Student: The target is bacterial phosphate propanoyltransferase: MPVPVGVSNRHIHLTSEDFKKLFGENAQPTLYRKLVQPGFYAANEKVDIFSERGSFKEVRMIGPLRNYTQIEISASDSRVLGLNPPIRDSGKLEGTPGIKIKGPYGEIRVPKGVIISKRHIHFSPKDAKRFKIEDQQLVRVLCSPGSDKETIYESVLCRVGDKYALEFHIDTDEANAAGLKTGDLVYII

The starting minibinder is: QKIKFTDINGKEYLLDDEQLYAAFRAVIEILMDSDGLSEKEKKALEKELKLLYKAMNKIVGGDFAAQ

Tutor: All structures and binding effects here come from computation, not measurement.

Student: Does Y21I in the binder leave binding unchanged?

Tutor: No, predicted binding goes down, so Y21 stays. On helix 1, this tyrosine rests against target A165 and hydrogen-bonds to the backbone of target L166. Isoleucine's side chain cannot make that bond, which may explain the loss, though the variant has no reliable pose.

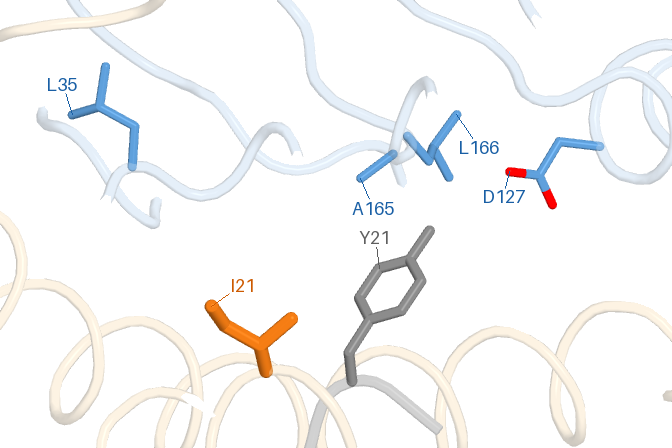
Y21I, with the old side chain gray, the new one orange, and target L35, D127, A165 and L166 blue. Only one of the repeated predictions is pictured each time, with dashes for its possible hydrogen bonds; the description keeps to bonds found in a majority of the models.

Student: What happens to binding when the binder carries L49D?

Tutor: It is predicted to deteriorate sharply, and the edit is dropped. L49, on helix 2, lies against target P2 and L185. The variant cannot be placed with confidence, but a charged aspartate would probably pay heavily to shed water beside those nonpolar residues.

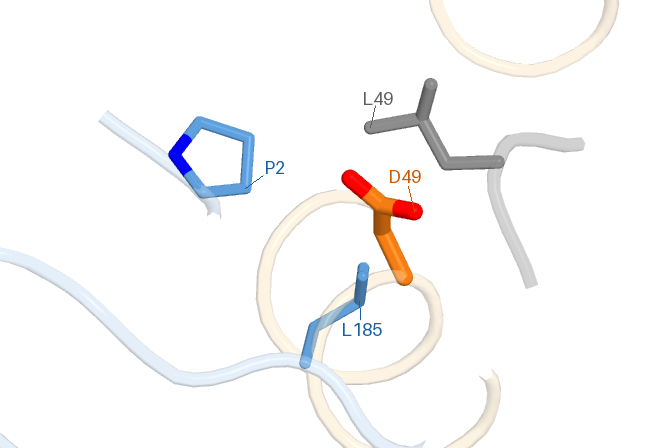
L49D laid onto the earlier design's pose, beside target P2 and L185.

Student: Judge the G61D variant: does binding drop?

Tutor: No, it holds steady in the prediction, so G61 is kept. In the binder's loop, both residues form a backbone-to-backbone hydrogen bond with target K34. Aspartate adds contact with target R33 and A42, and binder G62 and Q67 reach target T182 and H120 respectively, without evident benefit.

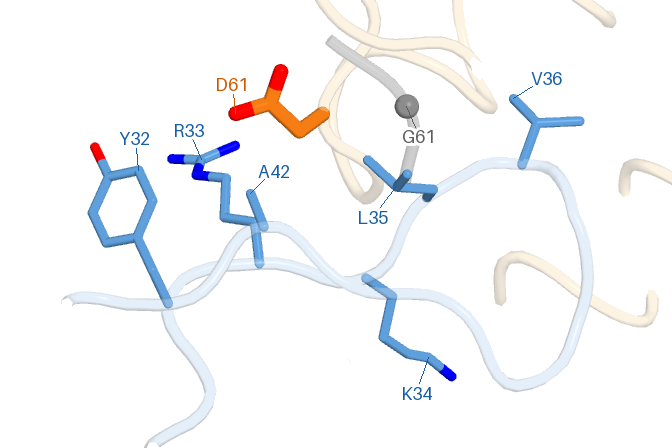
G61D among target R33, K34, L35 and A42.

Student: Does F24R leave binding unchanged?

Tutor: No, computed binding goes down, and F24 remains. Its ring projects from helix 1 onto target P4. With no trustworthy pose for the variant, I can only infer that flexible, charged arginine covers a proline less well than an aromatic ring does.

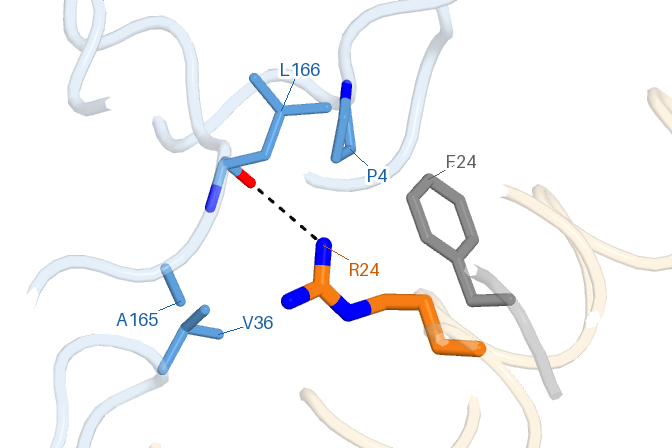
F24R near target P4, V36, A165 and L166.

Student: What happens to binding with Y53I?

Tutor: It is expected to deteriorate greatly, so Y53 stays. From helix 2, the tyrosine touches target P4, V36 and G183 and hydrogen-bonds to target E167. Isoleucine's placement is uncertain, but it lacks both the broad ring and the hydroxyl, and either could matter.

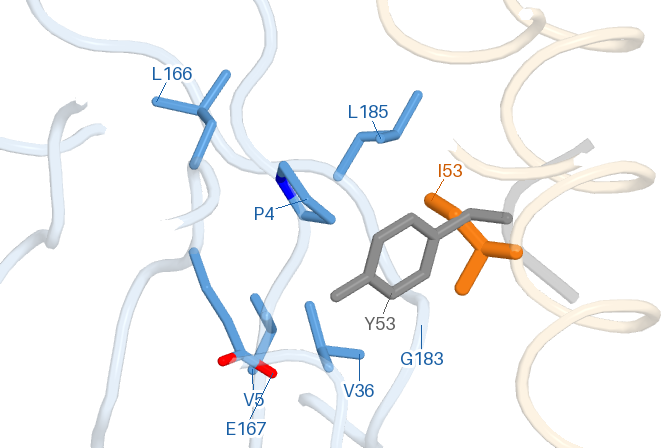
Y53I with target P4, V36, E167 and G183.

Student: Judge G61E: does binding to the target drop?

Tutor: Yes, it drops steeply in the prediction, and glycine is retained. No dependable pose shows whether the backbone bond to target K34 survives. Aspartate is tolerated in this same design, so charge alone is an unlikely cause; perhaps the longer glutamate fits the loop poorly.

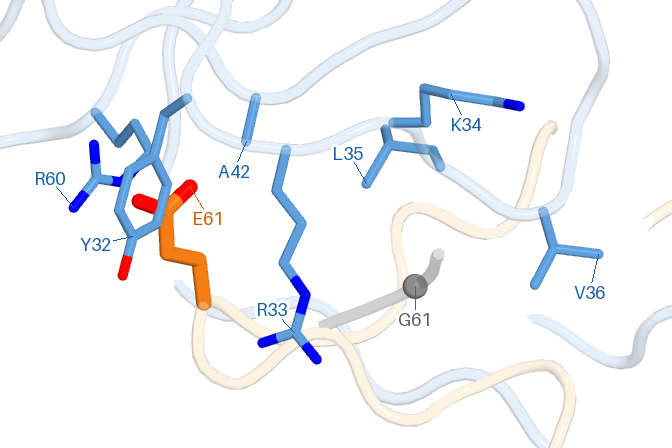
G61E laid onto the earlier design's pose, near target R33, K34, A42 and R60.

Student: Does M32R leave binding unchanged?

Tutor: No, modelled binding goes far down, so M32 stays. This helix 1 methionine nestles against target M1, R130 and F131. The variant's pose is unresolved, but arginine would plausibly disturb that packing and bring a positive charge close to target R130.

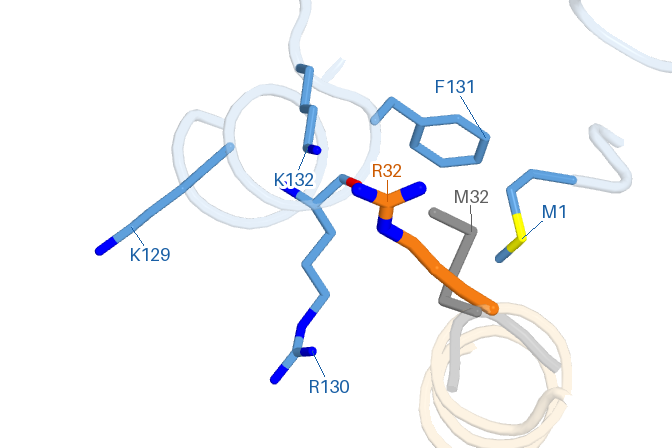
M32R beside target M1, R130 and F131.

Student: What happens when the binder carries F24L?

Tutor: Binding is predicted to deteriorate, and the edit is set aside. There is no convincing pose to show whether leucine reaches target P4 as phenylalanine does. Since both leucine and arginine fall short, the site seems to favor the ring's size or flat shape, beyond being nonpolar.

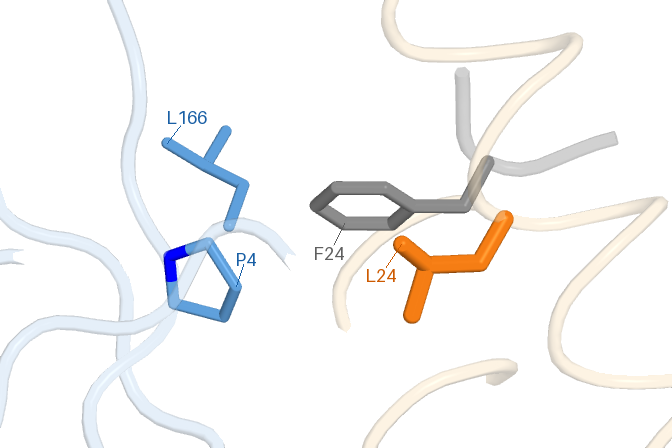
F24L next to target P4 and L166.

Student: Judge the Q67N variant: does binding drop?

Tutor: No, predicted binding climbs a long way, making this the best design so far. At the binder's C-terminus, asparagine keeps glutamine's hydrogen bonds to target E72, S117 and R159 and its backbone bond to target R66. Its packing shifts from target E72 and S90 to E72 and H120.

Elsewhere, binder K54 gains a salt bridge with target D184, binder G61 a backbone bond to target R33, and binder F64 contact with target A42. The same amide on a shorter side chain may let the loop settle better into this polar site.

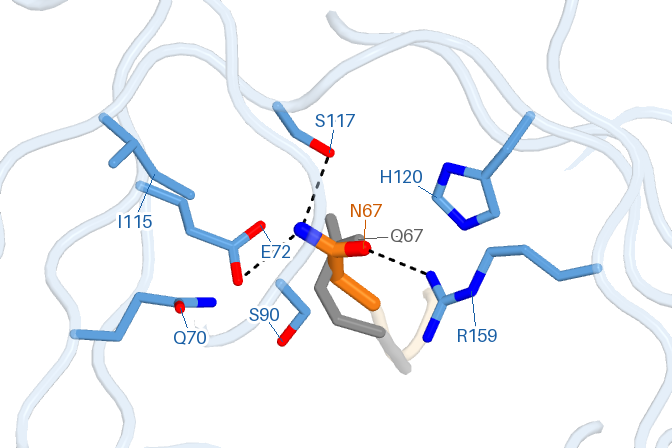
Q67N surrounded by target E72, S90, S117, H120 and R159.

Student: With Q67N carried forward, does N57R leave binding unchanged?

Tutor: No, computed binding goes up, and N57R joins the best design so far. On helix 2, asparagine offers a hydrogen bond from its backbone to target R33. Arginine instead lies along target V36 and T182 and forms a salt bridge with target E167, so its reach and charge probably both help. Other contacts shift too: binder D63 gains a backbone bond with target N9, while binder Y53 leaves target G183.

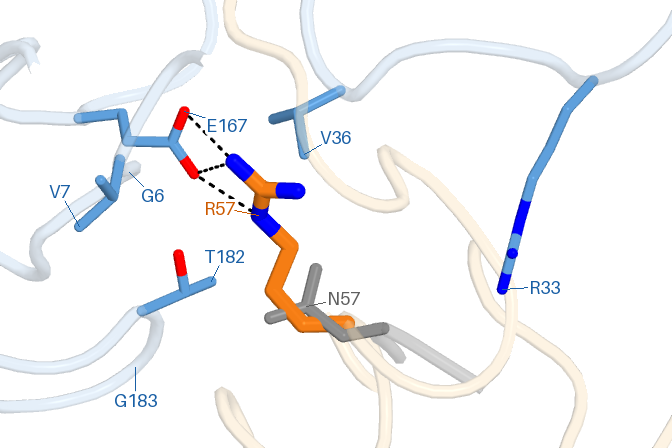
N57R with target R33, V36, E167 and T182.

Student: What happens to binding if R25L is added?

Tutor: It is expected to stay level, so R25 is kept. This helix 1 arginine forms a salt bridge with target D127 but sits near positive target K126. Leucine only grazes target D127 and R130, and binder D33 loses its bridge to R130. Lost attraction and relieved repulsion may roughly cancel.

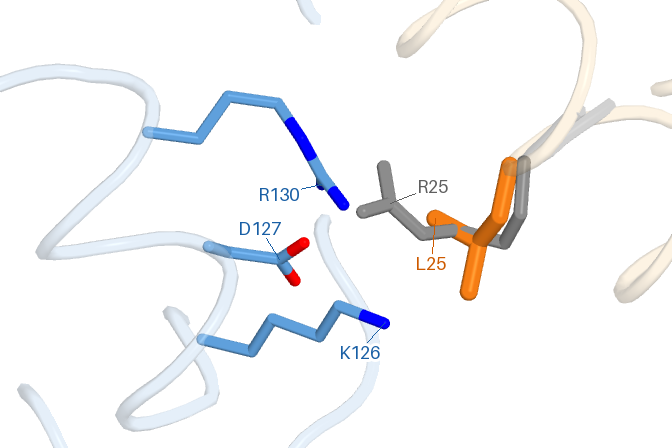
R25L near target K126, D127 and R130.

Student: Judge Y53S: does binding drop?

Tutor: Yes, modelled binding drops heavily, and Y53 remains. Tyrosine here presses against target P4 and E167 and hydrogen-bonds to the latter. Serine instead touches target G183 and bonds to its backbone, while binder M56 loses target V36, among other shifts. Together with Y53I, this suggests that neither nonpolar bulk nor a short hydroxyl side chain replaces the whole tyrosine.

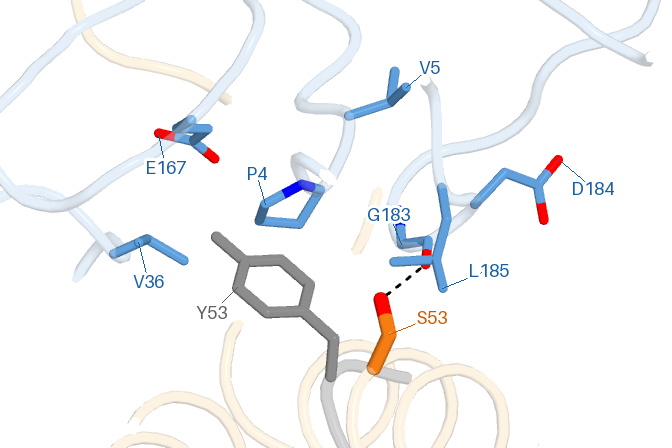
Y53S beside target P4, V36, E167 and G183.

Student: Does I28Y leave binding unchanged?

Tutor: No, predicted binding goes up, so the best design so far becomes Q67N+N57R+I28Y. Isoleucine on helix 1 scarcely reaches target P2. Tyrosine hydrogen-bonds to that residue's backbone and fits against target P2, F131 and L166, apparently filling an underused nonpolar patch. The gain comes even though binder Y21 loses its contacts with target A165 and L166, and binder L49 loses target P2.

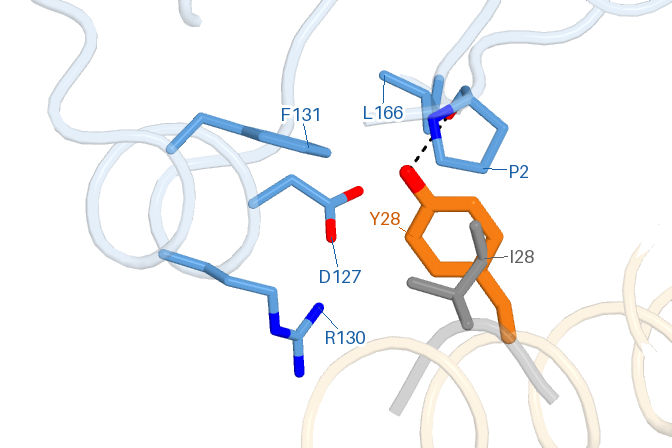
I28Y among target P2, F131 and L166.

Student: What happens when that design carries A65T?

Tutor: Binding stays level in the prediction, and A65 is retained. This loop alanine touches target H169 and bonds through its backbone to target S8. Threonine keeps both, adds another hydrogen bond to S8, and contacts target G6 and S8. Binder F64 loses target L35, however, which may offset the additions.

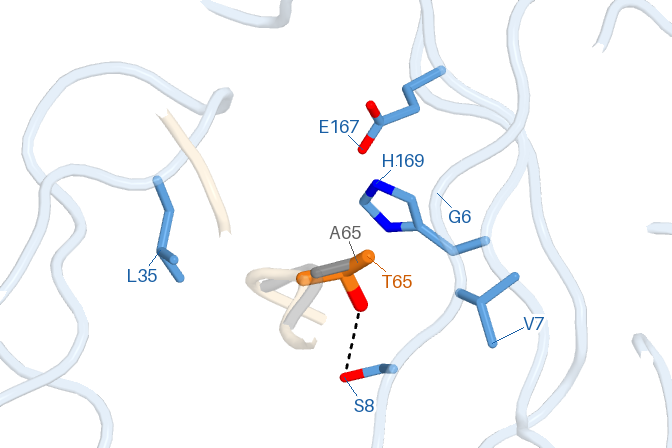
A65T with target G6, S8 and H169.

Student: Judge G61D on this background: does binding drop?

Tutor: Yes, computed binding drops, so glycine stays. Aspartate preserves the backbone bond with target K34 and touches target R33 and L35, while binder E18 gains a salt bridge to K34. These contacts do not explain the decline. An edit that is neutral in one design can evidently fare differently in another.

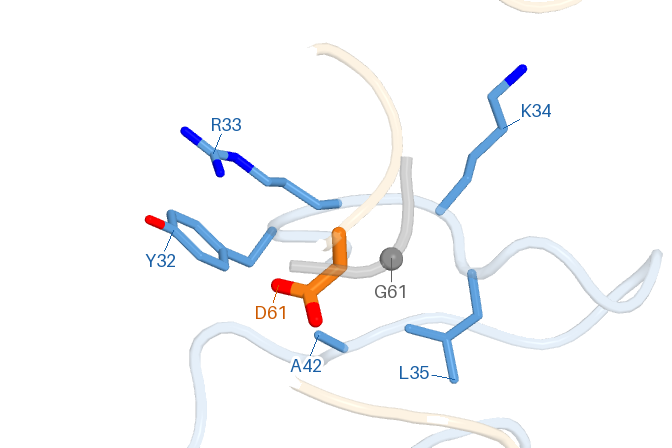
G61D beside target R33, K34 and L35.

Student: Does F64Y leave binding unchanged?

Tutor: Yes, predicted binding is essentially unchanged, and F64 is kept. Either ring extends from the loop to meet target N9, H11, L35, R60 and I62. The hydroxyl gains no hydrogen bond to the target, so the shared ring presumably does the work.

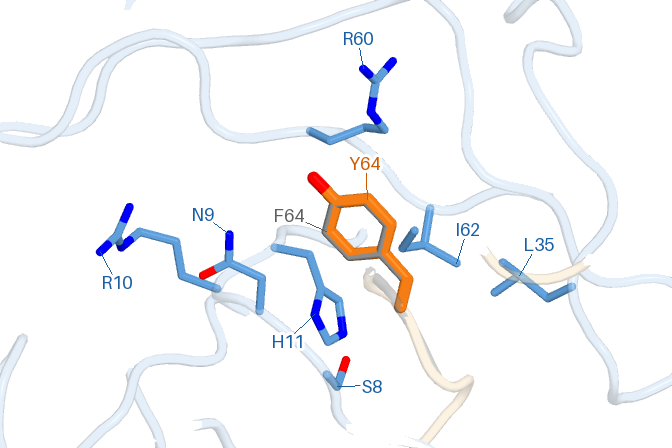
F64Y amid target N9, H11, L35, R60 and I62.

Student: What happens to binding with D17E?

Tutor: It is expected to stay level, so D17 remains. The helix 1 aspartate forms a salt bridge with target K34, whereas glutamate merely brushes that lysine, and binder V60 loses contact with it. This suggests the bridge contributes little.

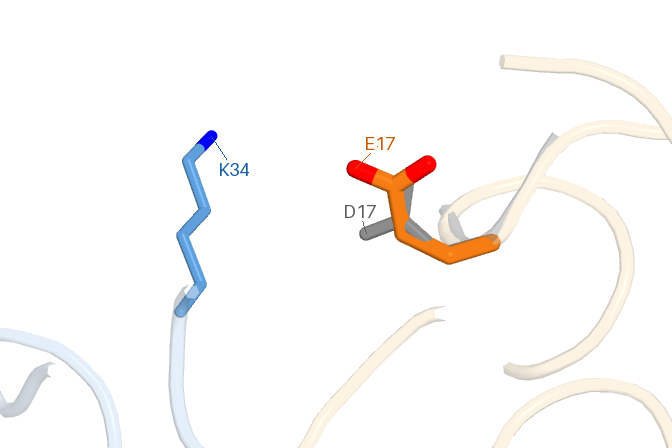
D17E next to target K34.

Student: Which design is best overall?

Tutor: The one carrying I28Y+N57R+Q67N, which is predicted to bind far better than the start and has a confidently modelled interface. Its sequence is: QKIKFTDINGKEYLLDDEQLYAAFRAVYEILMDSDGLSEKEKKALEKELKLLYKAMRKIVGGDFAAN

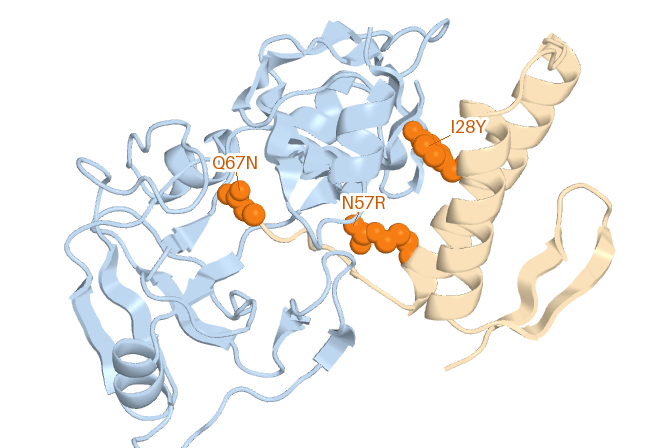
The whole final complex, with the target pale blue, the binder pale orange, and the side chains from I28Y+N57R+Q67N as orange spheres.

Student: What does this target want from a binder?

Tutor: The predictions favor large aromatic or nonpolar side chains along the binder's helices: F24 and Y53 over target P4, Y28 against target P2, F131 and L166, and M32 by target M1 and F131. Binder position 49 does much better with leucine than with aspartate. Target E167 is well served by a hydrogen bond from binder Y53 and a salt bridge from binder R57.

In the binder's loop, they favor glycine at 61, an aromatic ring at 64, where phenylalanine and tyrosine do about equally well, and the short amide of N67 among target E72, S117 and R159.

They argue against arginine at binder positions 24 and 32, acidic residues at 49 and 61, and smaller replacements for F24 or Y53. Tyrosine also beats isoleucine at 21 in the starting design, although its contacts disappear once Y28 is present. D17E, R25L and A65T make little predicted difference, so a salt bridge lost or a hydrogen bond gained is not enough by itself to judge an edit.